Binder design against a Brevundimonas helix-turn-helix regulator

The target is a helix-turn-helix transcriptional regulator from Brevundimonas, or possibly one domain of it.

Target sequence: MSQKPRRSRPAEVYEDYRAKSGWYLAAWRDHAGLTLEDLAAELGRSKGYISDLETGAVRTGRPATRFNRDLIEQVAAVVGTTGGRLIDVNPFSLNERMERLSSVIAKLDEAGQQAVLSMAESWAGRTGTTG

The starting binder is a 94-residue minibinder: SAEVEVRVLPDGSVEITITRDGETVRIRIMNNPDGARELRREAKEAWEARGLPSNSEEFRAAWREIVHVLQELLEGRPSEELKERLRELILRLV

Folding the sequences together gives this model.
């Protein structure tokens, strides 16, 4: 059995796009289940326009990554998030963080695991029935 | 007439089973970008099979609600209320 089973790594792919384009547009589009054509239709634009925004592709010597508040808010509404999250939050990084957390927790003994669970339940603000 | 079942699996993924026209599709969503796309494809196919346009605001708005509930299920604590809401939203489209 592999020590590190391979799982999906969408966060790494989208970090490259973020570095080139300035936002997590591709990640949020994929998270919402939309193709380039779907998002293009939502915005009244071409598929190529969306692709340029996602990748930071430069055409005719002008950056394709300039986005204004109106565009950000339109896209945020379509993909179900906020403008700030579109720029700064990779929606797939939560799953990656959960995988890392699971890996760290697996290395703890039983007492350590219980301590982490107790702290997490306290922060979540729920009245738990677990011991 | 369609049937939809929503389950949250022990690894935190959301499994959606859609049965329609005698066929069953099972879709698993977690940290894979294809999961939500597959669900939308099924919903779009079913919606269009009913003679309804998937580029309509009705379909798009329902889809946005589905995305919101999926995000809540994946990021937060699963609840019977959230699972039932997701089931109802998907049933509206399929």
């Amino acid at each position: 059995m592999s020590q590190k089973p391979r799982r999906s790594r969408p966060a790494e792919v989208y970090e490259d796009y973020r570095a080139k384009s300035g936002w997590y547009l591709a990640a949020w589009r994929d998270h919402a289940g939309l193709t380039l054509e779907d998002l293009a239709a939502e915005l009244g634009r071409s598929k190529g326009y969306i692709s340029d925004l996602e990748t930071g592709a430069v055409r005719t010597g002008r950056p394709a990554t300039r986005f204004n508040r109106d565009l950000i808010e339109q896209v945020a509404a379509v993909v179900g998030t906020t403008g700030g999250r579109l720029i700064d939050v990779n929606p797939f990084s939560l799953n990656e963080r959960m995988e890392r957390l699971s890996s760290v927790i697996a290395k703890l003994d039983e007492a350590g695991q219980q301590a982490v669970l107790s702290m997490a339940e306290s922060w979540a603000g729920r009245t738990g029935t677990t011991g | 007439s369609a049937e939809v079942e929503v389950r949250v699996l022990p690894d935190g993924s959301v499994e959606i089973t859609i049965t329609r026209d005698g066929e069953t599709v099972r879709i698993r969503i977690m940290n894979n970008p294809d999961g939500a796309r597959e669900l939308r494809r099924e919903a779009k196919e079913a919606w269009e099979a009913r003679g309804l346009p998937s580029n309509s605001e009705e379909f798009r708005a329902a889809w946005r609600e589905i995305v919101h509930v999926l995000q809540e299920l994946l990021e937060g604590r699963p609840s019977e209320e959230l699972k039932e809401r997701l089931r109802e939203l998907i049933l509206r489209l399929v």

The site is mostly helical. It centers on target W28 through T35, flanked by D38 and E42, by A77 through G80, and by R85, F92 and the helix beyond. The binder meets it with a loop carrying N31 and P33, a first helix carrying R37 and R40, and a second helix running through R60 to E75. Every structure and binding outcome here is computed, and none is measured. Each design mutates the incumbent, the best binder so far, and is compared with it.

The first design combines W63T and V67F in the binder's second helix. W63 hydrogen-bonds to the backbone of target A32, and V67 rests against the same residue. For this variant, the interface is predicted to bind far worse. No reliable complex emerges. Threonine may be too short for the hydrogen bond, or phenylalanine too bulky beside A32, and the pair cannot be separated here.

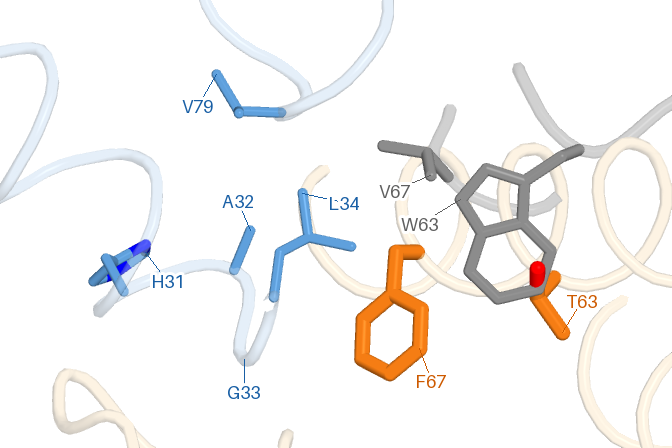
W63T and V67F near target H31, A32, G33, L34 and V79, with old side chains gray, new ones orange and target residues blue. Here and below, any dashes link polar atoms that lie close in one sampled model; the text counts only contacts that most of the models share.

Consider R37Q in the first helix. The arginine forms a salt bridge with target D30 and touches G33, but also sits near the like charge of target R29. Predicted binding is about the same, and the incumbent stays. Glutamine keeps only the G33 contact, and the binder settles in a somewhat different position. Losing an attraction and a repulsion together may roughly cancel.

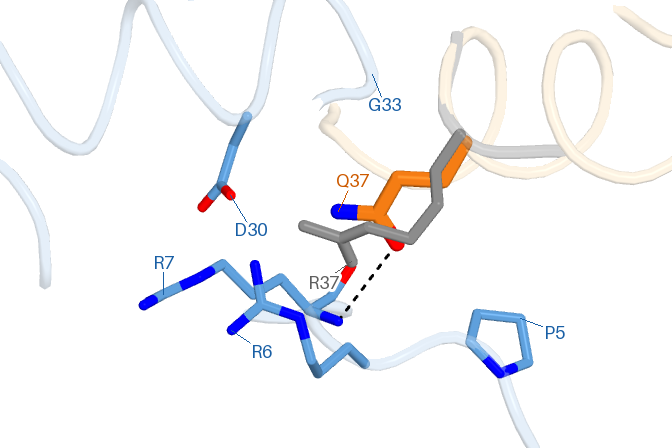
R37Q with target P5, R6, R7, D30 and G33, the old binder overlaid on the new placement.

Next come S13A, in the binder's second strand, and L52G, in a loop. Neither original residue touches the target consistently. The pair seems to help predicted binding, and this design becomes the incumbent. The new residues also stay off the target, though binder N31 gains contact with target E96. Any benefit is probably indirect and cannot be assigned to either mutation.

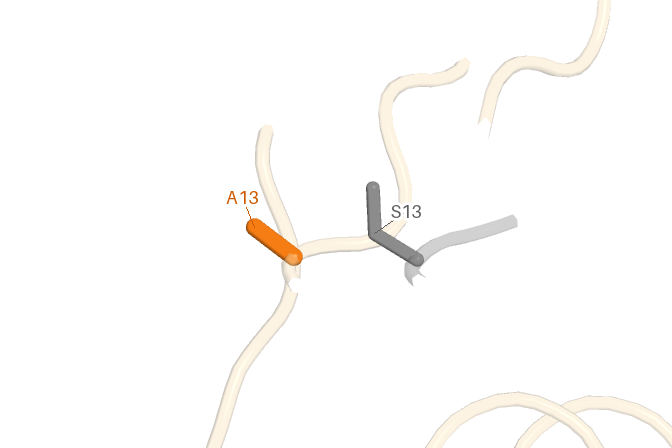
S13A, with no target residue close enough to draw.

R40W is paired with L73W. R40 lies against target L34 and D38 and forms a salt bridge with the latter, while L73, in the second helix, has no lasting target contact. We'd expect binding to be much weaker than the incumbent's. The complex is unresolved. Losing the charge pair is a plausible cause, but either bulky ring could be responsible.

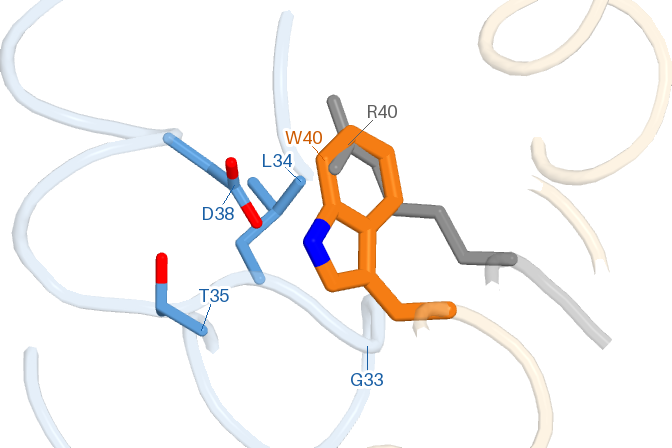
R40W overlaid on the earlier complex, with target G33, L34, T35 and D38.

Q71N shortens a second-helix side chain that touches and hydrogen-bonds to target H31. In comparison to the incumbent, this binder shows a large loss of predicted affinity. There is no dependable structure to inspect. The amide survives, one methylene closer to the backbone, so its placement in these surroundings may be the difficulty.

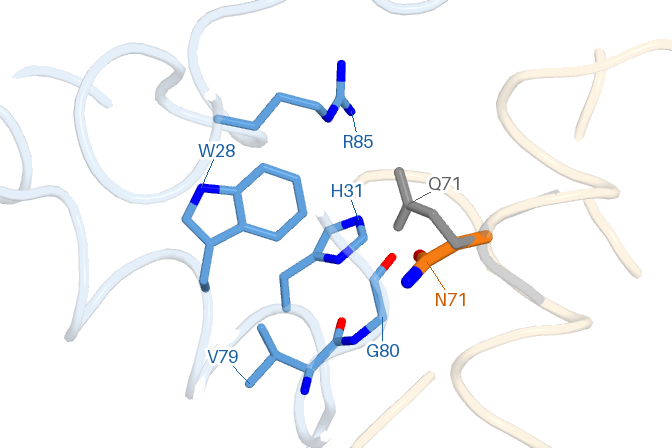
Q71N overlaid on the earlier complex, with target W28, H31, V79, G80 and R85.

W63F changes the tryptophan that hydrogen-bonds to the backbone of target A32, this time alone. The modelled interface binds far worse, with no convincing arrangement of the two chains. Phenylalanine is aromatic but lacks the indole NH. Together with the earlier threonine, this suggests a need for a donor on a large side chain.

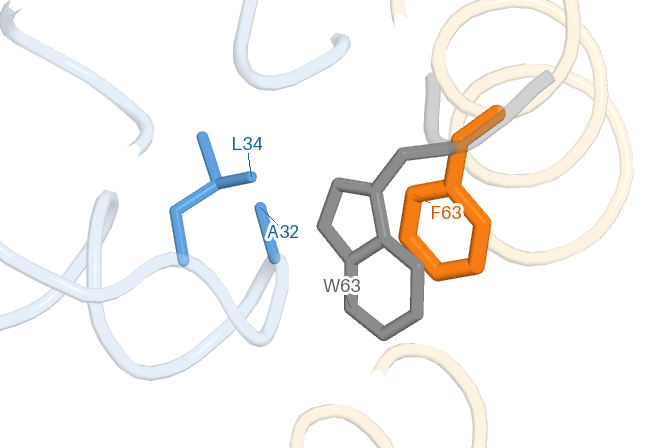
W63F with target A32 and L34.

Consider R60I, in the second helix, where arginine lies against target E42. This mutation tends to worsen predicted binding. Isoleucine still touches E42, and binder P33 gains target P10 and Y14, while binder N31 loses target E96. A branched hydrocarbon may be a poor neighbor for the carboxylate.

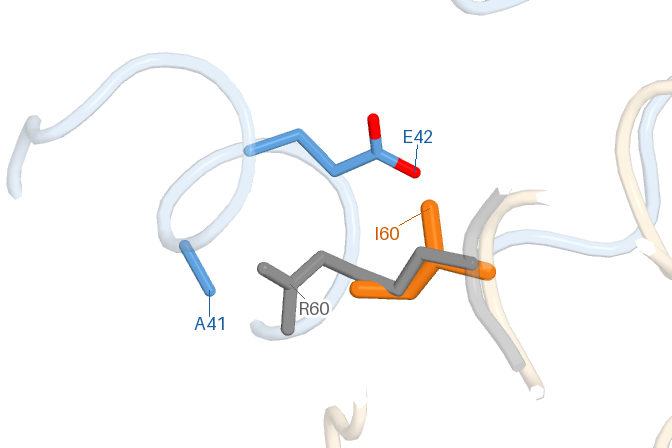
R60I with target A41 and E42.

P33D alters the binder loop where proline nestles against target S8, D30 and F92. It seems to hurt predicted binding badly, and no trustworthy complex forms. Aspartate would bring negative charge next to D30 and remove the ring that probably holds the loop in shape.

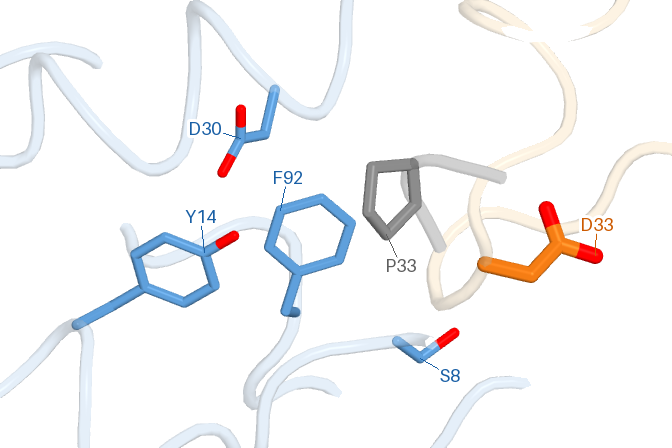
P33D overlaid on the earlier complex, with target S8, Y14, D30 and F92.

G76A adds a methyl group in the loop after the binder's second helix, at a glycine with no regular target contact. We'd expect much weaker binding than the incumbent's. The chains find no clear arrangement, and contacts do not explain why. Glycines at helix ends often adopt backbone angles unfavorable to alanine, which may apply here.

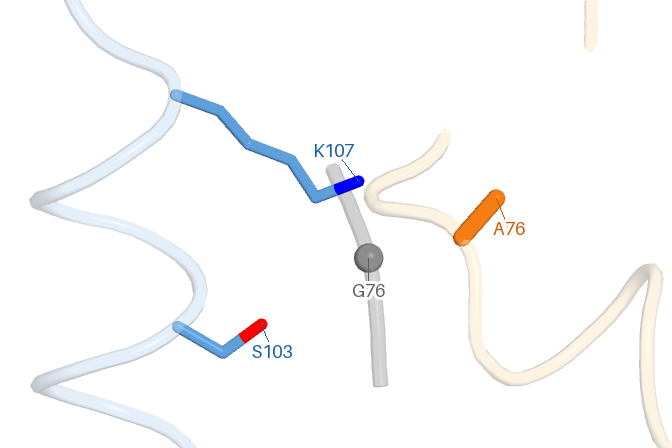
G76A overlaid on the earlier complex, with target S103 and K107.

P33W puts a large aromatic in place of the proline beside target S8, D30 and F92. Against the incumbent, this binder shows a steep loss of computed affinity. Its placement is uncertain. Since an uncharged residue also fares poorly, proline's compact shape or rigidity looks important.

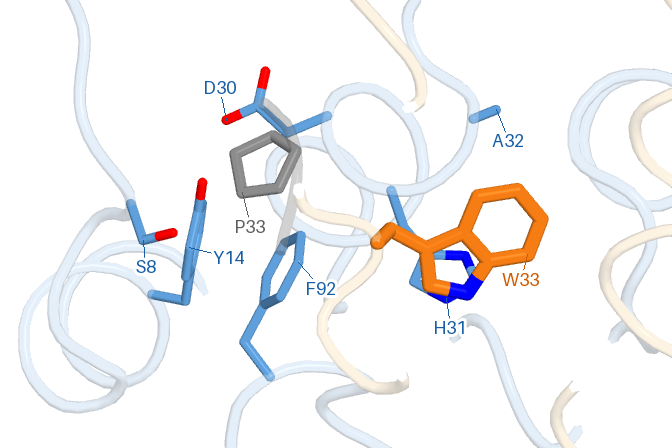
P33W overlaid on the earlier complex, with target S8, Y14, D30, H31, A32 and F92.

A36V enlarges a binder residue that only grazes target H31, A32 and G33 from the first helix. The interface is predicted to bind far worse, and no credible complex appears. The light contact may mark a close approach with no room for two more methyl groups.

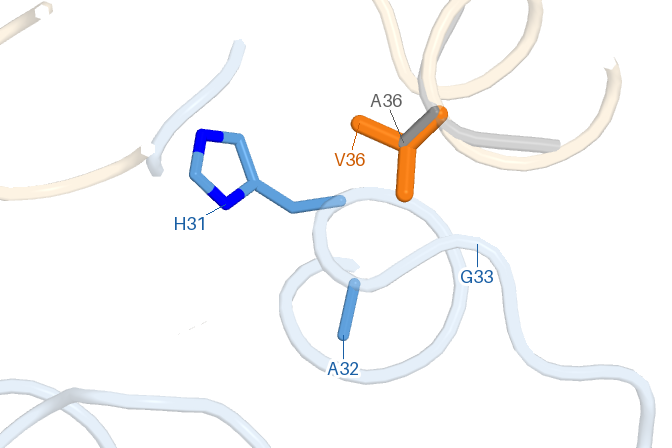
A36V overlaid on the earlier complex, with target H31, A32 and G33.

Consider R64L in the second helix. The arginine forms a salt bridge with target E42 and leans on V78. Predicted binding worsens sharply, leaving no reliable docking. Leucine could offer V78 a nonpolar surface but cannot pair with E42, so the charge probably matters.

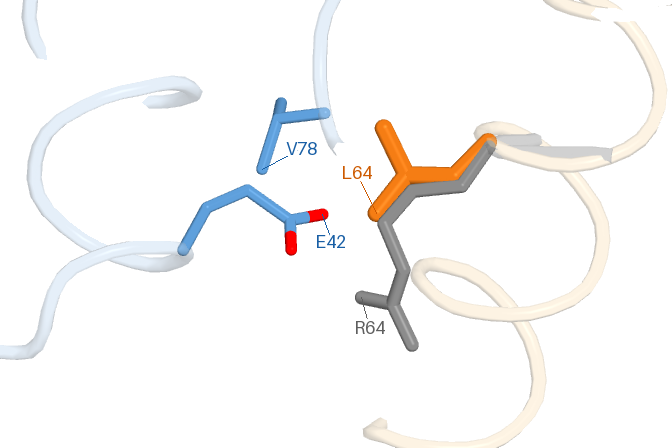
R64L overlaid on the earlier complex, with target E42 and V78.

P33L tries an aliphatic side chain at the proline touching target S8, D30 and F92. It seems very damaging to predicted binding, again without a settled complex. Acidic, aromatic and aliphatic replacements all fare alike, which points toward proline itself.

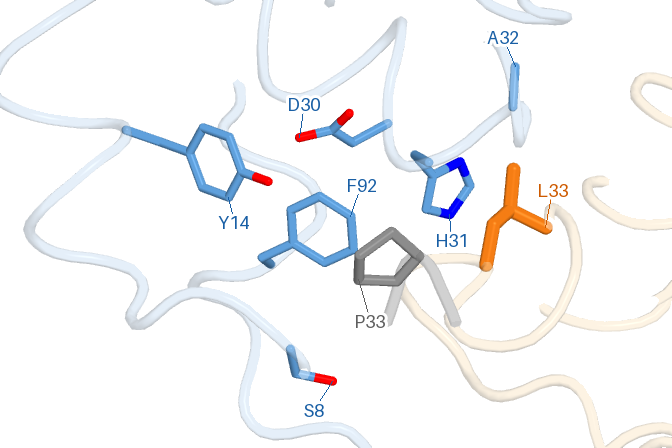
P33L overlaid on the earlier complex, with target S8, Y14, D30, H31, A32 and F92.

L74R replaces a second-helix leucine that makes no consistent target contact. We'd expect binding to be stronger than the incumbent's, and the mutation is carried forward. The arginine lies against target H31 and hydrogen-bonds to it. Its length and polar tip appear to bring an unused position into the interface.

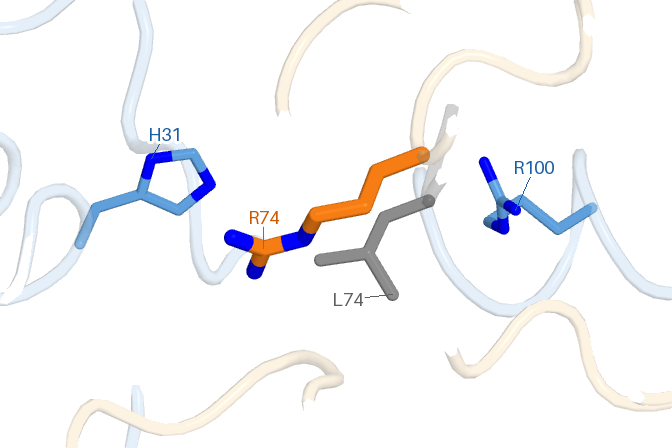
L74R with target H31 and R100.

M30E and R37S arrive together. Binder M30, in the loop, has no steady partner on the target, while R37 pairs with target D30, touches G33 and sits near R29. Relative to the incumbent, predicted affinity falls heavily, and the complex is ill-defined. The earlier glutamine suggests that R37's charge is dispensable. Serine may be too small, or glutamate unwelcome near target E99, but neither is tested alone.

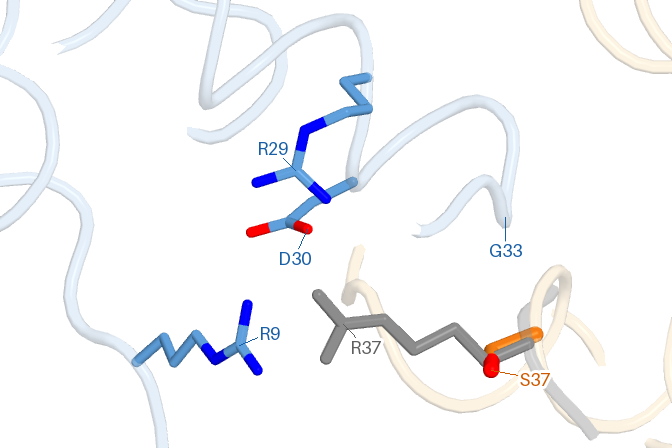
R37S with target R9, R29, D30 and G33.

R64W swaps in an aromatic for the arginine that bridges to target E42 and contacts V78. The computed interface binds far worse and has no dependable geometry. As with leucine, nonpolar bulk apparently cannot replace the salt bridge.

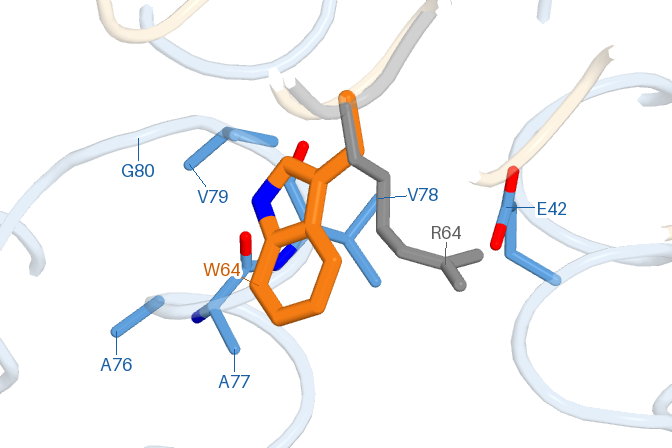
R64W overlaid on the earlier complex, with target E42 and A76 through G80.

Consider Q71N again, now in a binder carrying R74. Here the glutamine touches target W28 and hydrogen-bonds to H31. Predicted binding improves, and this design becomes the incumbent. Asparagine keeps a hydrogen bond to H31 and adds bonds to the backbone of target V79 and G80, while binder R74 gains one to the H31 backbone. L74R is the only difference from the earlier attempt, so arginine may steady the helix where the shorter amide can find these partners.

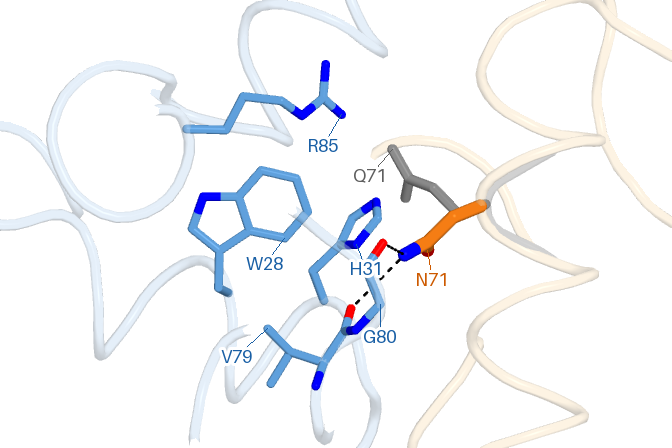
Q71N with target W28, H31, V79, G80 and R85.

R60N puts a small polar residue where arginine rests against target E42. It seems not to matter for predicted binding, and the incumbent stands. Asparagine retains the E42 contact. Read alongside isoleucine, this suggests that polarity suffices without a positive charge.

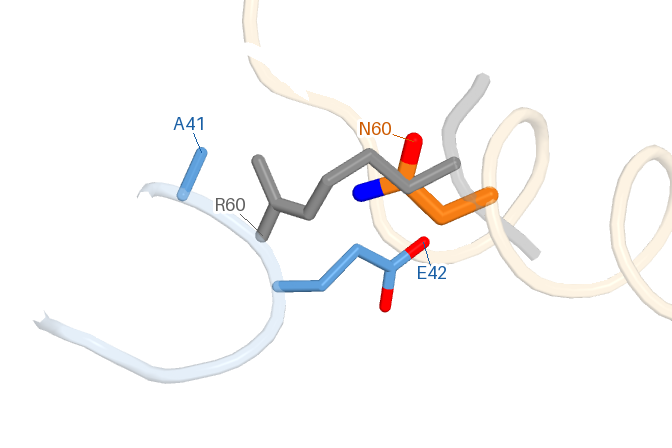
R60N with target A41 and E42.

M30K changes the binder's loop methionine, which now touches target E99. We'd expect binding on par with the incumbent's, so the mutation is not kept. Lysine makes no lasting contact despite the nearby acid. Binder N31 trades its hydrogen bond to E99 for contact with target F92, including a backbone hydrogen bond, and binder P33 loses F92. These exchanges may balance out.

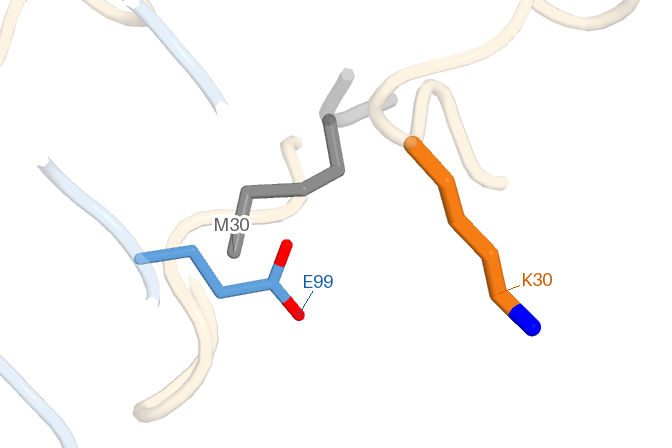
M30K with target E99.

The best design overall carries S13A, L52G, L74R and Q71N. It is predicted to bind far better than the start, with a confidently modelled interface.

Final sequence: SAEVEVRVLPDGAVEITITRDGETVRIRIMNNPDGARELRREAKEAWEARGGPSNSEEFRAAWREIVHVLNELREGRPSEELKERLRELILRLV

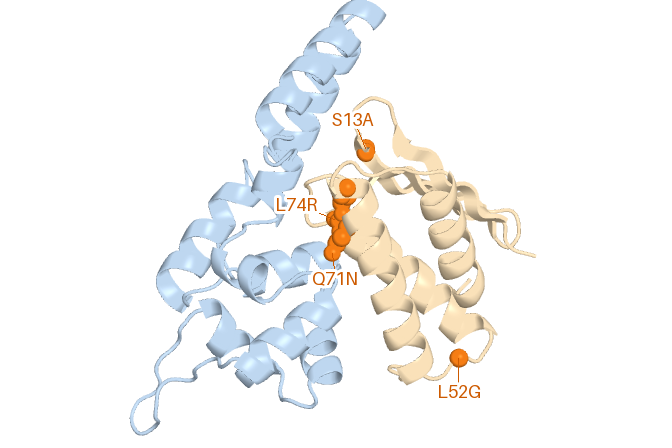
The final complex, with the target pale blue, the binder pale orange and side chains that differ from the start as orange spheres.

The predictions favor a binder that surrounds target H31 and A32 with hydrogen bonds. Binder W63 donates to the A32 backbone, with V67 alongside. R74 engages H31, and N71 links H31 to the V79 and G80 backbone, though asparagine is favored only with R74 present. The target's acids are met by arginines, R64 at E42 and, on less direct evidence, R40 at D38. Binder position 60 appears to need only a polar side chain, and 37 tolerates glutamine. Binder N31 at target E99, H68 at A77 and E75 at R85 add polar contacts that are not tested by mutation.

The models also favor keeping the binder's small, shape-setting residues: P33 against target D30 and F92, A36 near G33, and G76 after the helix. They disfavor extra bulk at those positions, loss of the indole at 63, and hydrophobic replacements facing target E42.